Designing a nanobody against a thioredoxin-like fold domain-containing protein from Enterococcaceae

Target sequence: MDISVIKPEFVNDLNGIKIGSNQAPKKIIEFMNLRCPFCKQWFEDSQELLTKAVIEGKVQRIIKLLDKDKESLQRGNIMHEYISDDSEKALQQIQQVYASQENWKELSLEQVANYAEKTLQLEQQPNQNLQQEIRNEADQANIKFVPTILVDDFIFNESVTQDELKEYLSL

Starting nanobody, numbered sequentially along the chain: QVQLVESGGALVQPGGSLRLSCAASGFTISNSILRWYRQAPGKEREWVAGMMSGLDTTSYEDSVKGRFTISRDDARNTVYLQMNSLKPEDTAVYYCNVQKDYQYWGQGTQVTVSS

Modelled complex:
Amino acid sequence: MDISVIKPEFVNDLNGIKIGSNQAPKKIIEFMNLRCPFCKQWFEDSQELLTKAVIEGKVQRIIKLLDKDKESLQRGNIMHEYISDDSEKALQQIQQVYASQENWKELSLEQVANYAEKTLQLEQQPNQNLQQEIRNEADQANIKFVPTILVDDFIFNESVTQDELKEYLSL
Amino acid sequence: QVQLVESGGALVQPGGSLRLSCAASGFTISNSILRWYRQAPGKEREWVAGMMSGLDTTSYEDSVKGRFTISRDDARNTVYLQMNSLKPEDTAVYYCNVQKDYQYWGQGTQVTVSS
Repeated sequence: MDISVIKPEFVNDLNGIKIGSNQAPKKIIEFMNLRCPFCKQWFEDSQELLTKAVIEGKVQRIIKLLDKDKESLQRGNIMHEYISDDSEKALQQIQQVYASQENWKELSLEQVANYAEKTLQLEQQPNQNLQQEIRNEADQANIKFVPTILVDDFIFNESVTQDELKEYLSL
Repeated sequence: QVQLVESGGALVQPGGSLRLSCAASGFTISNSILRWYRQAPGKEREWVAGMMSGLDTTSYEDSVKGRFTISRDDARNTVYLQMNSLKPEDTAVYYCNVQKDYQYWGQGTQVTVSS
């Protein structure tokens, strides 16, 4: 990932699913798509460290579900409409969606919606204004790939090591 | 009116056990971050235990692991801290903290571990 083209001054800490205290000393901003296999890898690999840090009040997560035009990732755009605006419920639902990704990742868009509703028992809760704001934010920041993660001046992807992640978060 | 009220603090001998309770009113504790802090005389308030209630995920400060257990009862809208094998260094005022959109604090309950 060429991070030299990313403009972090256009990334805000207001839009997205916020987990943890807004007064936490560190914020981690996570641009993700629910169909992306590397986003699944990032989410699952970081979950233990981040959950403990959130519980301790040291980190706030800000998850930005980014709709993408790429045909395969449009399935993730459908799943984004099924994530609650209640932060802890949203985190539980994202975990559920990623855990089942192999079952729905090749379905048609209509079948993905049916899978979300009937198999995962999720309710459609679109927030088109927020979805558009996140797309505009990513475009202005020149964020073209998911996952893209930001902590202070550090910009990285799923390849970050646990030691690097701890260092960036001051854990 | 949102309120957290801790109870269960007492004087106990080393090796004893206590269960602290934190009753919430004015909001539900489901899908929130639940925490216990403590403050010993002359020291800063420190985090002790926490739980993300939506994920049933718990975490503990190292010195209390295996001795303390955080839990909740959604029907009673109450957070608990079970404290076993108590030591004199556990003496502190214990505070409940619940976070949803905002953080809410109780006023604390005194735990004293002394012979």

All structures and effects on binding described here are computed predictions, not measurements.

1. Which way does G54H move binding? Result: predicted binding deteriorates, so the starting design remains the incumbent, the best so far. In the binder's CDR2 loop, Gly54 hydrogen-bonds through its backbone to target Glu88. Histidine keeps that bond, packs against target Glu88, Lys89 and Gln92, and bonds to Gln92. These added contacts do not explain the setback.

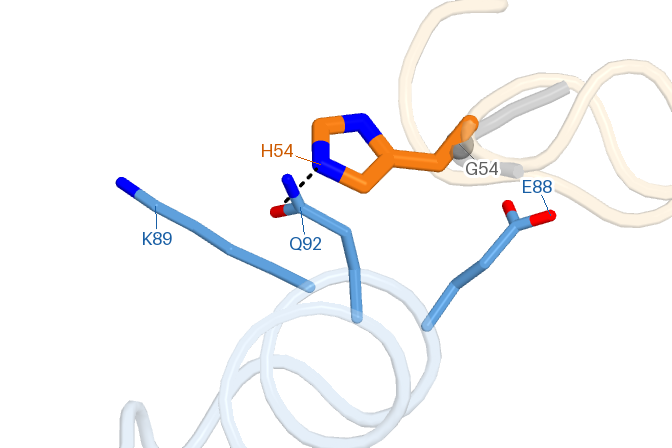
G54H beside target Glu88, Lys89 and Gln92, with the old residue gray, the new one orange and the target's residues blue. Dashes in these pictures mark polar contacts in a single prediction; the text counts only contacts that most of the models share.

2. Would the S32Q and M52S mutant lose grip? Result: yes, its modelled grip loosens greatly. In CDR1, Gln32 loses serine's backbone bond to target Glu88. In CDR2, Met52 lies against target Thr51, Val54, Ile55 and Glu88, whereas serine packs only against Ile55 and bonds to Glu88. Reduced nonpolar contact may matter, but either replacement could be responsible.

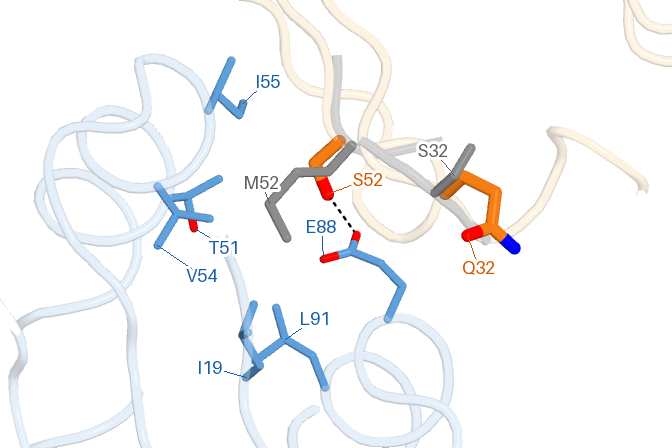
S32Q and M52S with target Thr51, Val54, Ile55 and Glu88.

3. S59Y with Q99Y: keep or toss? Result: toss; predicted binding worsens. In CDR2, Ser59 touches only target Ile55, while tyrosine also reaches Glu48, Thr51 and Lys52. In CDR3, Tyr99 still rests against target Gly20 and Ser21 but lacks glutamine's bond to the Gly20 backbone. Binder Arg35 and Gln103 also lose hydrogen bonds, and these losses may outweigh the extra packing.

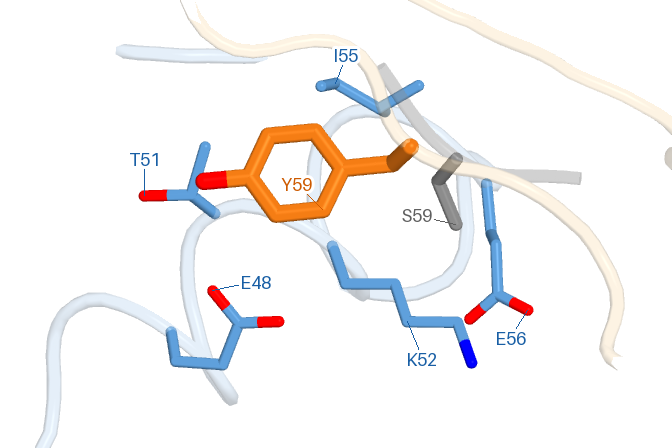
S59Y with target Glu48, Thr51, Lys52, Ile55 and Glu56.

4. In which direction, if any, does G54S shift binding? Result: computed binding improves, making this mutant the incumbent. Where glycine offers only a backbone bond to target Glu88, serine packs against that residue and bonds to both its backbone and side chain. A small hydroxyl-bearing side chain seems to suit this spot better than histidine's ring.

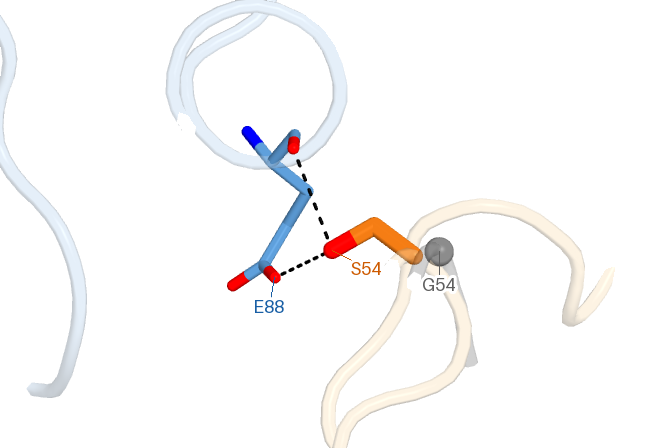
G54S with target Glu88.

5. Would T57V with Q103E loosen the grip? Result: no, the predicted grip tightens, and both replacements carry forward. Val57 in CDR2 touches target Thr51 and Ile55 just as threonine does, and Glu103 in CDR3 preserves glutamine's bond to target Ser21. The unchanged contacts leave the gain unexplained, and neither replacement can take sole credit.

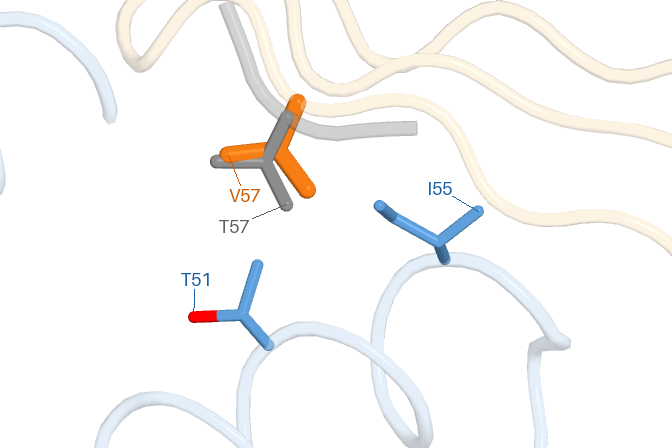
T57V with target Thr51 and Ile55.

6. M51A with L55N: keep or toss? Result: toss; modelled binding weakens. In CDR2, position 51 only grazes target Ile55 with either side chain. Binder Leu55 nestles against target Leu91 and Gln92, whereas asparagine bonds to target Thr51 instead, and neighbouring binder Ser54 loses bonds to target Glu88. Giving up leucine's nonpolar packing is a plausible cause, though it is not isolated here.

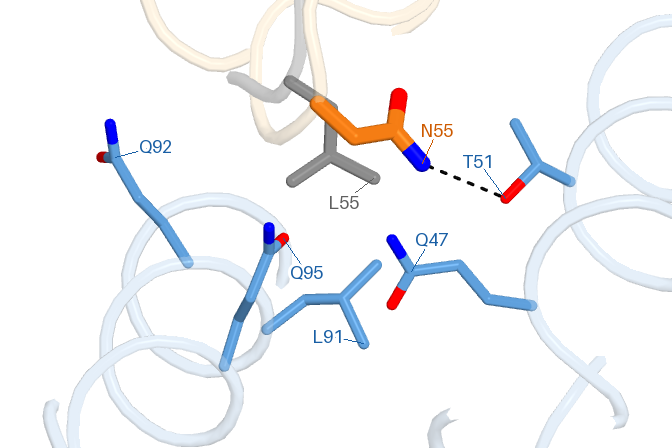
L55N with target Thr51, Leu91 and Gln92.

7. How does binding respond to R35F with S59F? Result: it is predicted to deteriorate sharply. Arg35 in CDR1 hydrogen-bonds to the backbone of target Val54 and Ile55. Phenylalanine touches target Ser21 and Ile55, but its ring cannot make those bonds. Phe59 extends serine's contact with target Ile55 to Lys52 and Glu56, apparently without compensating.

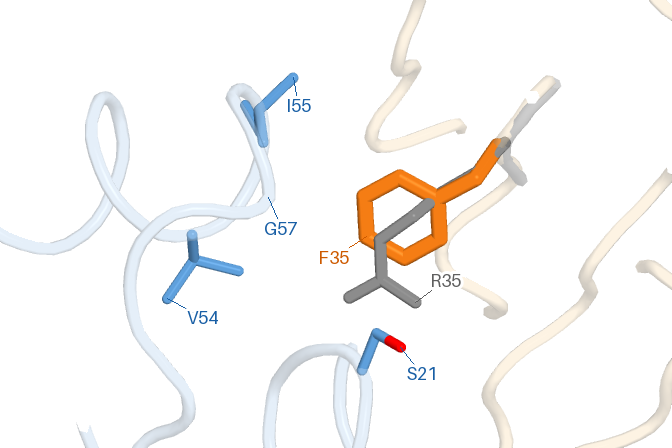
R35F with target Ser21, Val54, Ile55 and Gly57, the old binder laid onto the new pose.

8. Would the R35M and S54H mutant lose grip? Result: yes, its computed grip loosens. Met35 meets target Ile55 and Gly57 without arginine's bonds to the backbone. His54 packs against target Glu88 and Gln92 but trades serine's bonds to Glu88 for one from its own backbone. Both losses may contribute, as may the departure of binder Leu55 from target Leu91 and Gln92.

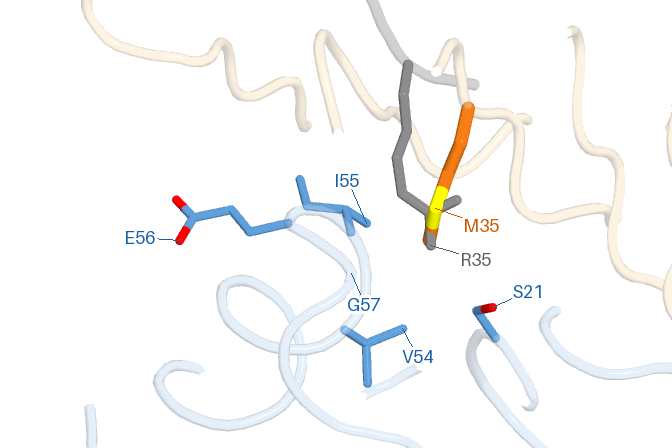
R35M with target Val54, Ile55 and Gly57.

9. L55P: keep or toss? Result: toss; predicted binding is much worse. Proline touches target Thr51 in place of leucine's partners, Leu91 and Gln92. Binder Met52 also loses target Thr51 and Val54, and binder Ser54 loses its bond to the target Glu88 backbone. The short, rigid ring probably both removes useful packing and distorts CDR2.

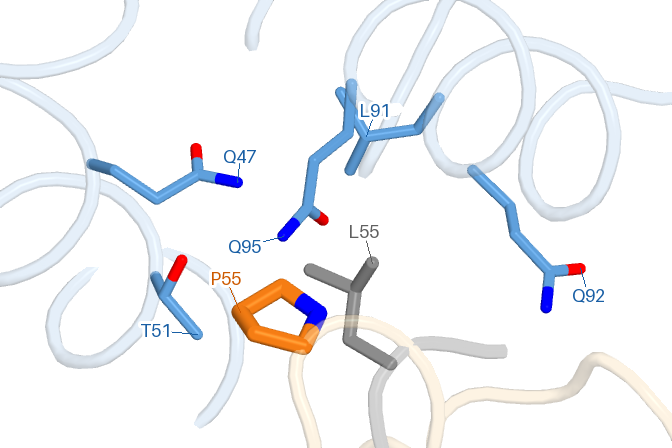
L55P with target Thr51, Leu91 and Gln92.

10. Which way, if any, does S30I move binding? Result: predicted binding stays about the same, and the incumbent keeps Ser30. Neither side chain at this CDR1 position makes lasting contact with the target, which probably explains the indifference. Binder Ile33 loses its backbone bond to target Glu88 at no evident cost.

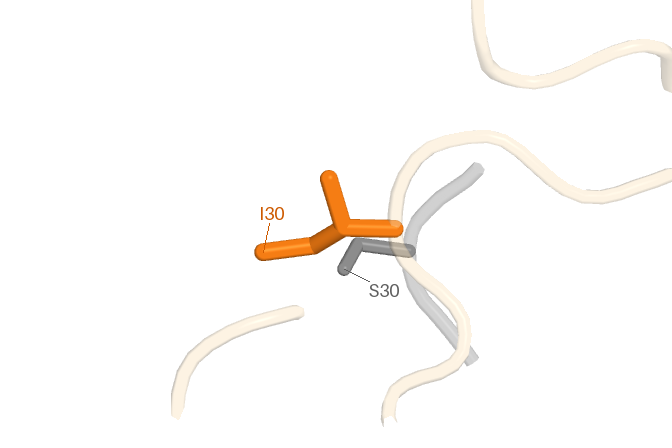
S30I, with no target residue near enough to draw.

11. Would N31W with R35I loosen the grip? Result: yes, the modelled grip loosens severely. In CDR1, Asn31 only brushes target Asp86 and Glu88, while tryptophan lies against Glu88, Lys89 and Gln92. Ile35, however, scarcely reaches target Ile55 and forfeits arginine's hydrogen bonds. Again, added packing seems a poor exchange for them, although tryptophan could itself be harmful.

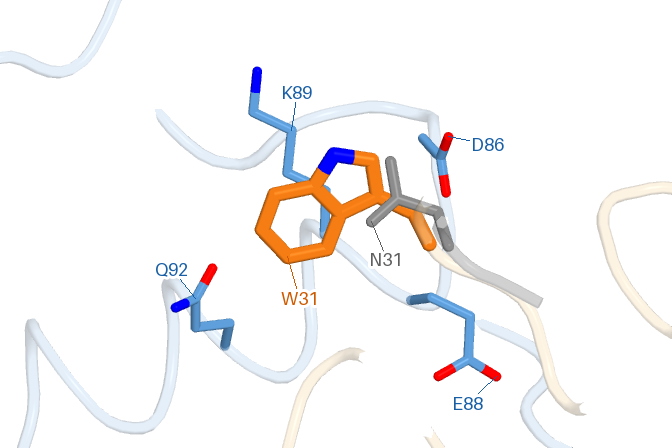
N31W with target Asp86, Glu88, Lys89 and Gln92.

12. S53T with S59W: keep or toss? Result: keep; predicted binding improves, and this mutant becomes the incumbent. In CDR2, Ser53 hardly touches target Glu88, and threonine has no stable contact. Trp59 spreads across target Glu48, Lys52 and Ile55, where serine meets only Ile55, although binder Val57 loses its packing. The broad ring lying on the target helix is the likelier contributor, but it is not tested alone.

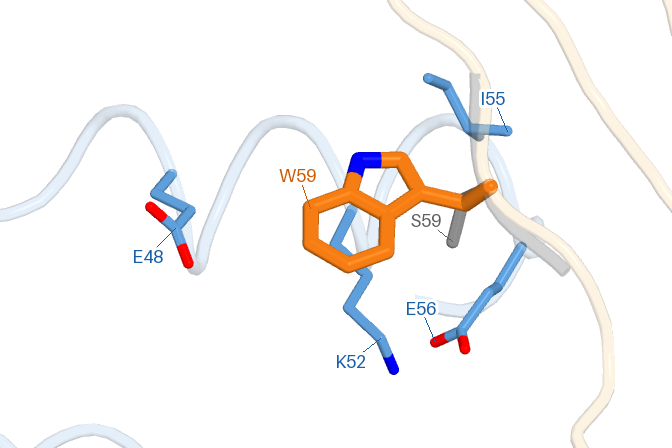
S59W with target Glu48, Lys52, Ile55 and Glu56.

13. How does binding change with G50R and M52R? Result: it is predicted to deteriorate greatly. In the incumbent's CDR2, Gly50 sits just within reach of target Ile55, and Met52 covers target Thr51, Val54, Ile55 and Leu91. The mutant cannot be placed reliably, so its contacts are unknown. Two long, charged side chains probably fit poorly on this largely nonpolar patch.

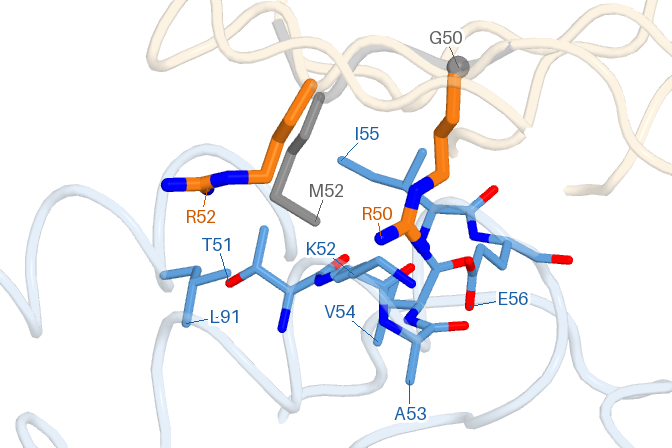
G50R and M52R laid onto the earlier design's pose, with target Thr51, Val54, Ile55 and Leu91.

14. Would the R35T and W59R mutant lose grip? Result: yes, its grip is expected to slacken. Thr35 only skims target Ile55 and seems too short to bond to the backbone as arginine does. Arg59 retains tryptophan's contacts with target Lys52 and Ile55 but loses Glu48 and brings positive charge close to Lys52. Either change could hurt.

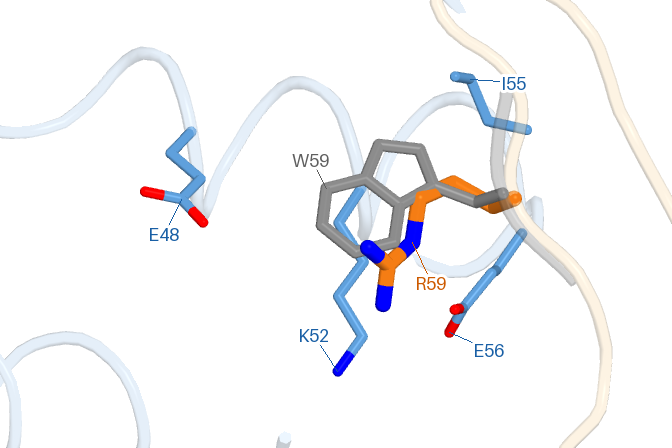
W59R with target Glu48, Lys52, Ile55 and Glu56.

15. R35L with W59E: keep or toss? Result: toss; computed binding worsens. Leu35 rests on target Ile55 without arginine's hydrogen bonds. Glu59 still touches target Lys52 and Ile55, but loses Glu48 and puts negative charge near Glu56. This mixed surface may disfavor either charge at position 59, though both charged mutants also lack Arg35.

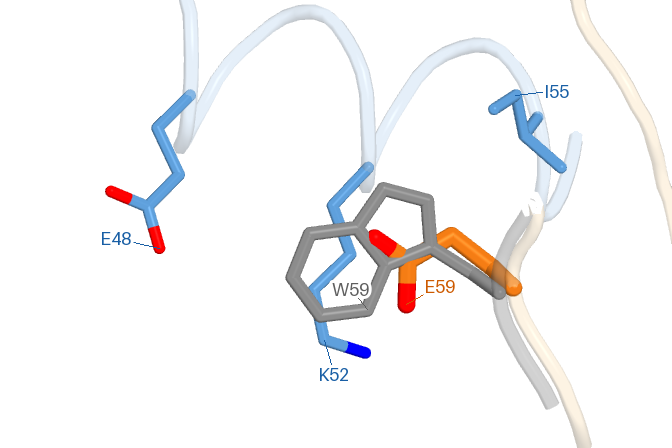
W59E with target Glu48, Lys52 and Ile55.

The best design overall is mutant 12, carrying S53T, G54S, T57V, S59W and Q103E. Its interface is modelled with confidence, and it is predicted to bind far better than the starting nanobody.

Final sequence: QVQLVESGGALVQPGGSLRLSCAASGFTISNSILRWYRQAPGKEREWVAGMMTSLDVTWYEDSVKGRFTISRDDARNTVYLQMNSLKPEDTAVYYCNVQKDYEYWGQGTQVTVSS

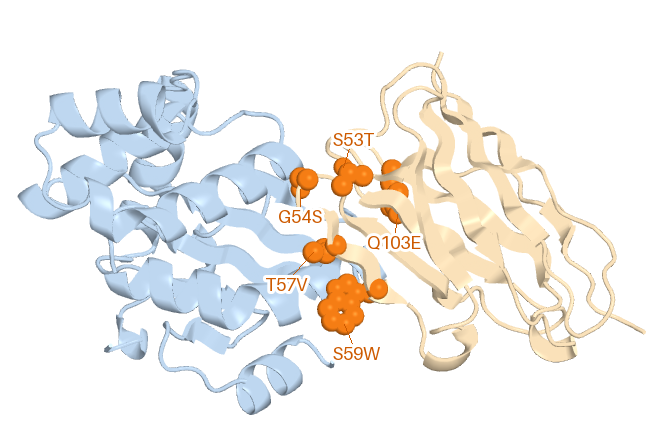
The whole final complex, with the target pale blue, the binder pale orange and the side chains that differ from the start as orange spheres.

The predictions favor a binder that surrounds target Ile55 with packing and secures it with hydrogen bonds. Binder Ile33, Trp47, Met52 and Trp59 supply that packing, while binder Leu55 covers target Leu91 and Gln92. The preferred side chains appear to be nonpolar at binder positions 52 and 55, a broad uncharged ring at 59, and a small hydrogen-bonding serine at 54, facing target Glu88. Binder Arg35 bonds to the backbone of target Val54 and Ile55, and every mutant lacking it fares worse, although each carries a second replacement. Binder Gln99 and Glu103 add polar links to target Ser21.

The predictions argue against proline at binder position 55 and histidine at 54. Less directly, they discourage replacing Arg35, making 52 or 55 polar, or putting charge at 50, 52 or 59. Added contacts alone do not guarantee better predicted binding, especially when existing hydrogen bonds are lost.